Scientist: The target is the META domain-containing protein from Kribbella: MTLVYGPLIGGEGSPLGKTYLSVAVTEDDVERELVPGTRIRVEIRKDGVLIARAGCNELSGGIMLDDGVLRFERAIQTQMGCGPEFEAQDDWLMRLLLDEPEWSVEGDTLTLIDGGTTIVLLDRRFAEPDLPLDGTTWTIESVVRGGLFQHYFGVGPATLTLDGTEASGSTGSSPFIATVTRDNDTLTFTDLTVAPGHPTALEEAVLESLRTPLTYTIESNHLKLRGPTRTAGLNLKAPRPEGTPYPSF

The starting nanobody is: QVQLVESGGGMVQPGGSLRLSCAASGFFVDYNDVSWVRRAPGKGPEWVSTIWAEDGEKSYAESVEGRFTISRDNAKNTLYLQMNSLKPEDTALYYCAKDNDDFYDPGLEYWGQGTQVTVSS

This is the structural model for those sequences.
């Protein structure tokens, strides 16, 4: 029922399948400052679901993009308590989206206009580029086993670094090396060699994940590795470069 | 507030069938990855099945594949698990869960109270 693709006019690109981060907000031609430490994030899925954050809660709903107007329907917001200024900003964004703002895409920029309010957003890939897969030391934050997330907590940091065909890291207590090959987004680890030791069950889960082919996805400084059923894998993170003005979520 | 309420459990003979339901509020089942998880007596949680928001694909644990079917009714905001050819080892407390596999939000996974399934002669 939901039409998420409308006719493109003026050579505009589609916002579908993209994530945008705010770079400017104005009201009546005057800059509106967002709550310090916050940035508007708008993800538009290919299936026509819009997911947004303005500081605290997640807003989501179905969209239709016809006639240059974004219609936001079947919308819902989570109800975490983060303080009144954050909640007011969440409510403000929800009201804007429900008020059928005009939308346009020009290059990598999405613009939303609702009356005198303009939100200019930049494609996340340019606003906050992905860290390179190779050469980054990724720290394992959690293990996905049987579709369940288990936060990694161990003796030391569990890490993974790729450099060409070479993979190295630690389970926390046991260093390891492997040969890695890449076929598109799929990584295959072979010849996995682990230093002798007594790994915990969680450390063994890290190693077991590496013994299956893993498809990777990167968003900024976050890396996800997932096996063929997407129910096994690793969630990893790396430090942002110094001077990044945008707070981590 | 996110809430999940499971129902439809009960006692059934081996080879029998049950359909579990999970009524969701505070989020929409078609906007999120949603799963069934079970906990047998004296054991930790075991993943059963997931329906993925990104593409609507379905995944199953090896022990239930071919016997269980996950589905959802978006209008009722309800997740289902059709369980056929039930075995005594399927005896467990069954929960539905909202997956919070967000790159930026490490928030808590949400589960319901569970519904008991008992398979015995």

Colleague: All the structures and binding effects we discuss are computed predictions, not measurements.

Scientist: Numbering each chain sequentially, what does E109→W do in the binder's CDR3?

Colleague: Predicted binding is essentially unchanged. Glutamate rests against target F149 and hydrogen-bonds to its backbone. Tryptophan gives up that bond but touches both L148 and F149, possibly an even trade. The starting design remains the baseline.

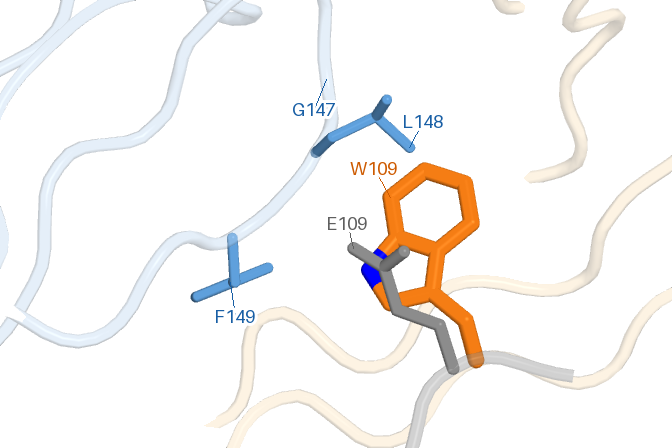
E109→W is shown with the old side chain in gray, the new one in orange, and target G147, L148 and F149 in blue. Throughout, dashed lines are the polar contacts of just the one model drawn; the text follows the consensus of the predictions, so the two can differ.

Scientist: What about A53→D in CDR2?

Colleague: Predicted affinity decreases, so alanine stays. Aspartate turns a marginal contact with target R45 into a salt bridge, but binder Y31 and S59 lose their hydrogen bonds to the backbone of target R74 and T229, respectively. Those losses may outweigh the new charge pair.

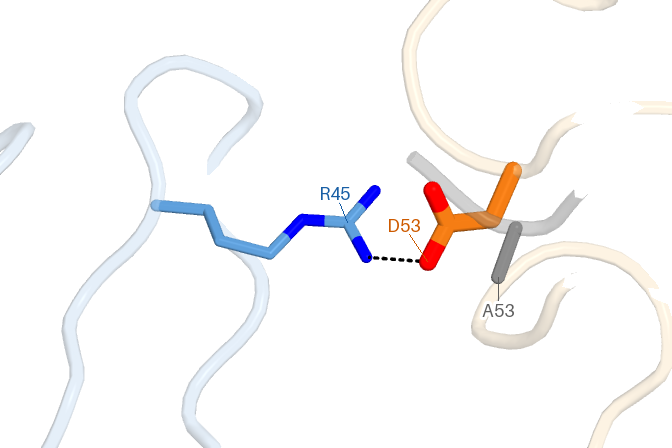
A53→D is shown beside target R45.

Scientist: And F103→Y in CDR3?

Colleague: It is computed to be about neutral and is not kept. Phenylalanine lies against target T217, E219, H222 and K224. Tyrosine retains packing with only E219 and H222, so its extra hydroxyl brings no evident benefit.

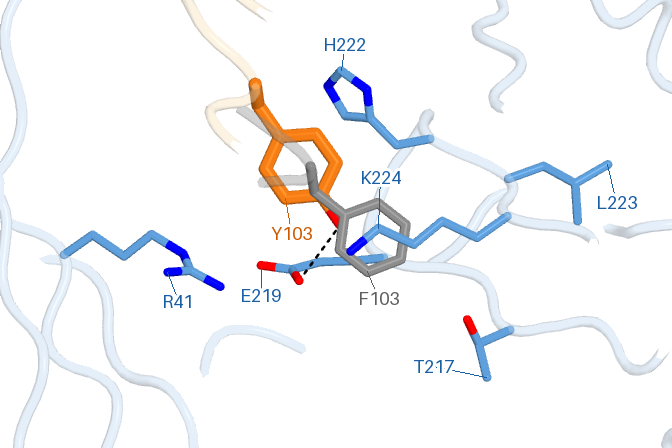
F103→Y is shown among target T217, E219, H222 and K224.

Scientist: How does A53→R/D101→T/D105→L/E109→R fare, across CDR2 and CDR3?

Colleague: This variant is predicted to bind far more weakly, and it cannot be placed reliably on the target. In the baseline, binder D101 forms salt bridges with target K224 and R226. Removing three acids and adding two arginines may suit this basic surface poorly, but no single substitution can be blamed.

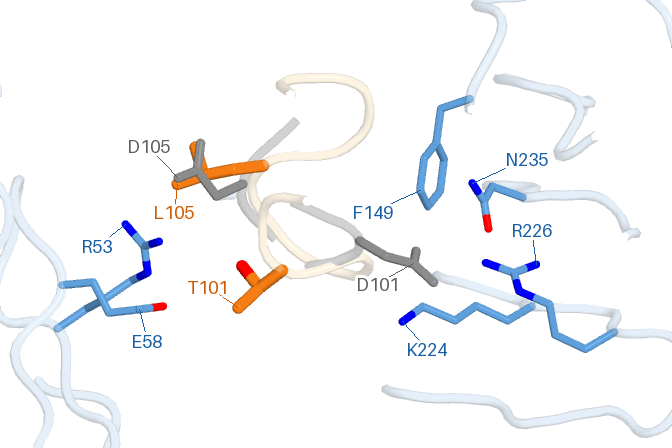
D101→T and D105→L are laid onto the earlier design's pose, near target R53, K224 and R226.

Scientist: What happens with D101→N alone?

Colleague: Predicted affinity increases, making this the new baseline. The salt bridges to target K224 and R226 disappear, and asparagine instead sits against target I51 and E58, hydrogen-bonding to the latter. A neutral amide can donate a hydrogen bond to a carboxylate that would repel aspartate, which may explain the preference.

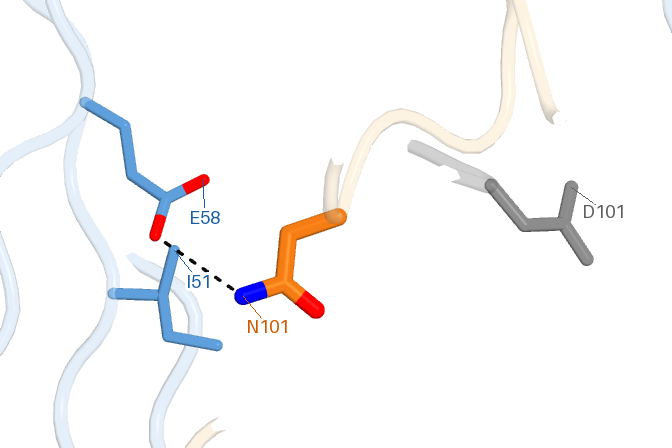
D101→N is shown near target I51 and E58, with the old binder laid onto the new pose.

Scientist: What about E57→Y/P106→Y, in CDR2 and CDR3?

Colleague: Predicted binding hardly moves, so the baseline stands. Binder Y57 leans on target R230, which glutamate only grazed, while position 106 touches target K224 as either proline or tyrosine. The added aromatic surface brings no net gain.

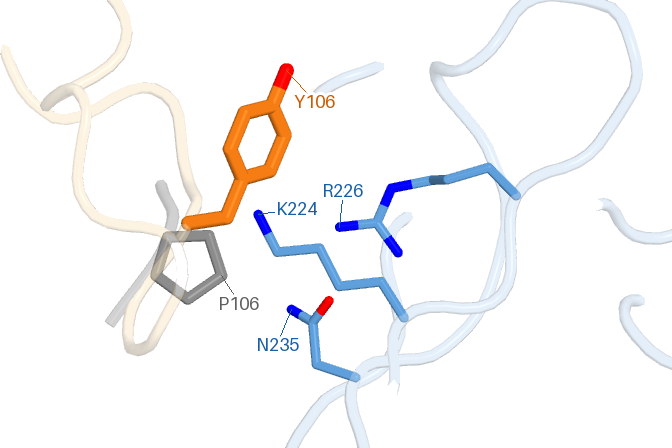
P106→Y is shown with target K224, R226 and N235.

Scientist: And D55→W/D102→Q/F103→D/G107→M, in the same two loops?

Colleague: The set is predicted to destabilize the complex and is dropped. Binder Q102 gains a hydrogen bond to target R53, but W55 forfeits the salt bridge to target R230, and M107 finds no lasting partner. Binder D103 loses all of phenylalanine's packing along the target strands carrying T217 and K224. Either lost interaction could matter.

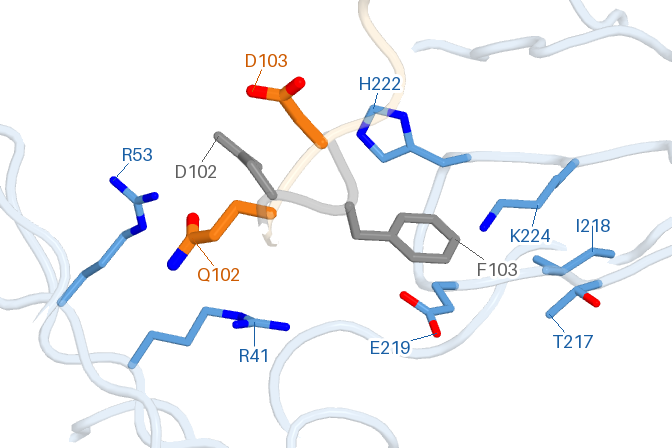
F103→D and D102→Q are shown with target R53, T217, E219, H222 and K224.

Scientist: What does Y31→R/W52→R/E57→M/S59→P do in CDR1 and CDR2?

Colleague: Predicted binding is sharply reduced, and no dependable binding geometry emerges. In the baseline, binder Y31 covers target V49, S60, G61 and R74, while binder W52 lies on target R230 and T231. Replacing both rings with positive charges beside target arginines is plausibly costly, though all four substitutions could contribute.

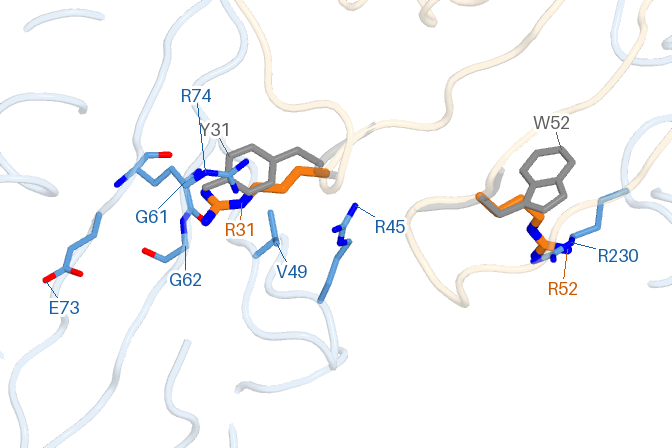
Y31→R and W52→R are laid onto the earlier design's pose, near target R45, V49, R74 and R230.

Scientist: How about D30→I/S59→R, also in CDR1 and CDR2?

Colleague: The pair is computed to be unfavorable. Isoleucine cannot keep aspartate's salt bridge to target R74, and neighboring binder Y31 loses its hydrogen bonds to target G62 and R74. At binder position 59, the hydrogen bond moves from the backbone of target T229 to that of P228. The CDR1 losses seem the likelier cause, and neither substitution is kept.

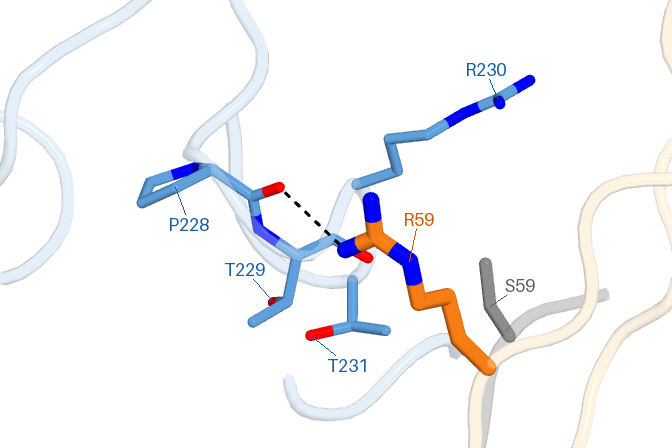
S59→R is shown along target P228, T229, R230 and T231.

Scientist: And Y31→N/E57→Y?

Colleague: This variant is predicted to bind more weakly. Of tyrosine's broad set of contacts, the smaller asparagine keeps only target V49. Binder Y57 rests on target T229 and R230. Since E57→Y was tolerated in an earlier pair, suspicion falls on losing the ring at position 31.

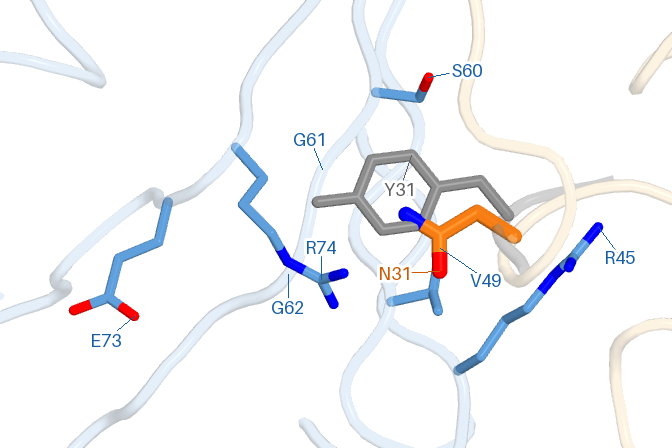
Y31→N is shown with target V49, S60, G61, G62 and R74.

Scientist: What comes of Y104→H/G107→M in CDR3?

Colleague: Predicted affinity stays about level, and the baseline holds. Histidine keeps tyrosine's contact with target H222 but loses the packing and hydrogen bond with E219. Methionine merely brushes target F149 and H151. That E219 bond therefore looks dispensable here.

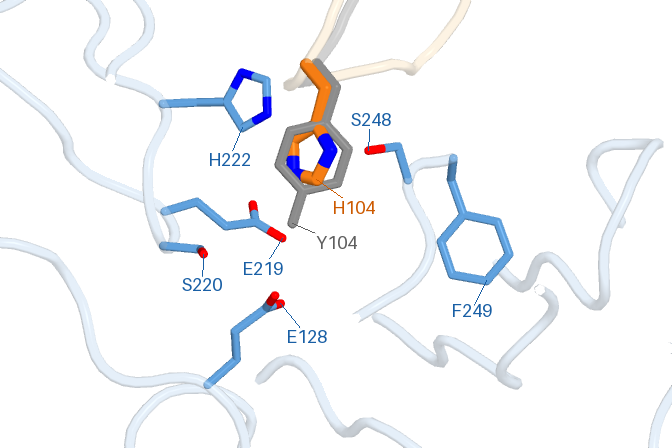
Y104→H is shown near target E128, E219 and H222.

Scientist: What about F27→I/F28→L in CDR1?

Colleague: Predicted affinity decreases greatly, so both phenylalanines stay. Binder position 27 still skims target I76, and position 28 still meets target R74 and I76. Binder Y31 does lose its contact with target S60 and its hydrogen bond to R74, hinting that the rings support the loop, but the contacts do not explain so large a drop.

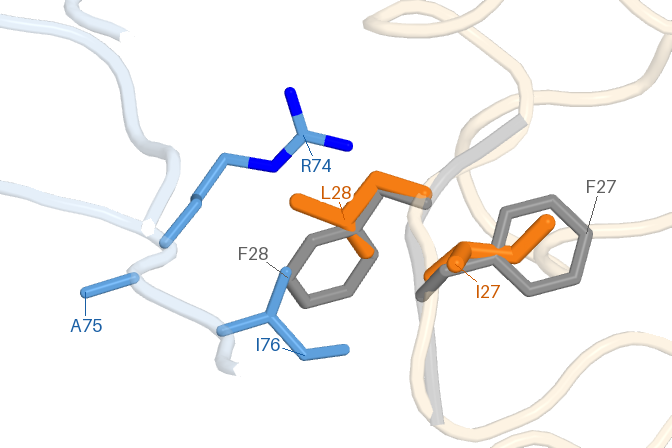
F27→I and F28→L are shown beside target R74, A75 and I76.

Scientist: And W52→Q/L108→F, in CDR2 and CDR3?

Colleague: Together they are predicted to stabilize the complex, and they enter the baseline. Binder F108 settles against target L148, which leucine scarcely reached. Glutamine gives up tryptophan's contacts with target R230 and T231, and binder D55 loses its salt bridge, while framework W47 gains a backbone hydrogen bond with target G146. Fuller hydrophobic coverage of L148 may drive the gain, though it is not isolated.

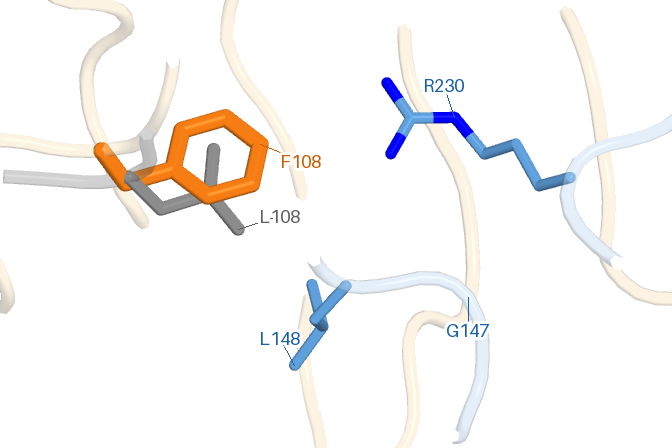
L108→F is shown with target G147, L148 and R230.

Scientist: How does G26→M/Y31→L fare in CDR1?

Colleague: Predicted binding is reduced, leaving the baseline as it is. Methionine reaches target Q79, but leucine holds only target G61, losing the rest of tyrosine's packing and its hydrogen bonds. Hydrophobicity alone seems insufficient at position 31, where a branched chain may fit less well than a flat ring.

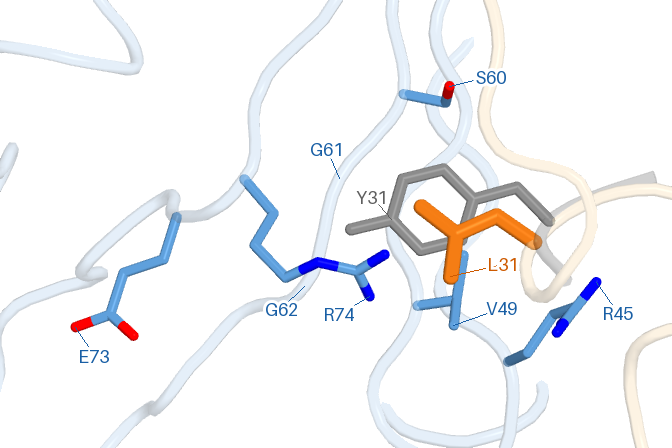
Y31→L is shown with target V49, S60, G61 and R74.

Scientist: What about D33→N/Q52→W/D99→E/E109→D, spanning all three CDRs?

Colleague: This variant is predicted to bind more tightly and becomes the baseline. The restored W52 lies on target R230 again, and binder D55 regains its salt bridge there. Binder E99, longer than aspartate, reaches target F149, while binder N33 and D109 make no persistent target contact. The credit cannot be divided among the four.

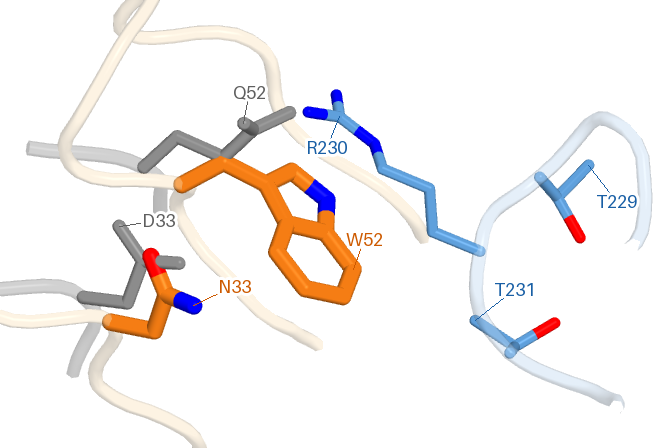
Q52→W and D33→N are shown with target T229, R230 and T231.

Scientist: And Y31→F in CDR1?

Colleague: Predicted binding is about the same, so tyrosine stays. Phenylalanine lacks the hydroxyl that bonds to the backbone of target G62 and R74, yet it still covers V49, S60 and G61 and keeps the main-chain bond to target R45. Alongside the arginine, asparagine and leucine variants, this suggests that the ring matters more than the hydroxyl.

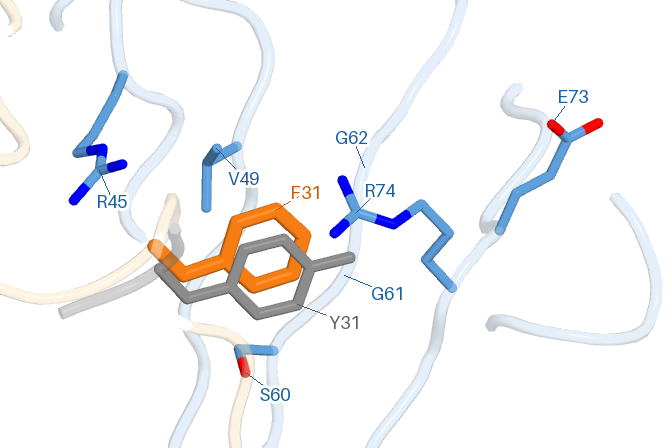
Y31→F is shown with target R45, V49, S60, G61, G62 and R74.

Scientist: Which design is best overall?

Colleague: The one carrying D33→N/D99→E/D101→N/L108→F/E109→D, which is predicted to bind far more tightly than the start, with a confidently modelled interface: QVQLVESGGGMVQPGGSLRLSCAASGFFVDYNNVSWVRRAPGKGPEWVSTIWAEDGEKSYAESVEGRFTISRDNAKNTLYLQMNSLKPEDTALYYCAKENNDFYDPGFDYWGQGTQVTVSS

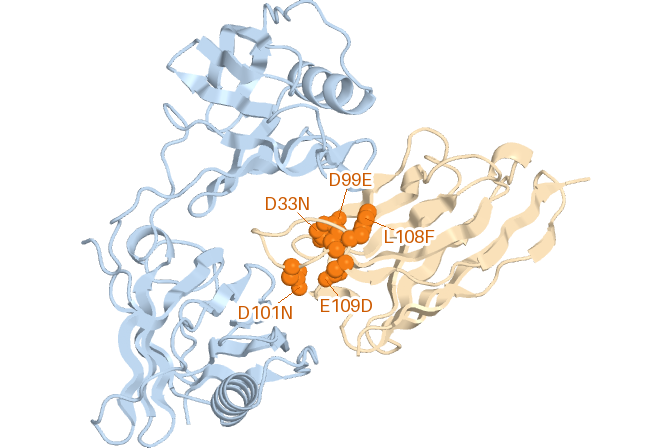
The final complex is shown with the target in pale blue, the binder in pale orange, and side chains that differ from the start as orange spheres.

Scientist: So what does this target want from a binder?

Colleague: In CDR1, the predictions favor an aromatic ring at 31 over target V49, S60 and G61, the phenylalanine pair at 27 and 28, and probably an acid at 30 facing target R74. In CDR2, the best design surrounds target R230 with W52 and the acids D55 and E57, although 57 tolerates tyrosine.

In CDR3, they favor a neutral amide at 101 beside target E58, the only gain traced to a single substitution, and an aromatic residue at 103 against target E219 and H222. Phenylalanine appears useful at 108, where it joins framework V37, P45 and W47 around target L148. Binder positions 104, 106 and 109 look more permissive.

The predictions argue against stripping the CDR1 rings, putting an acid at 103, or adding several arginines near this target's basic patches, though those lessons come from combined substitutions. They also disfavor aspartate at binder position 53, where a new salt bridge comes with the loss of existing hydrogen bonds.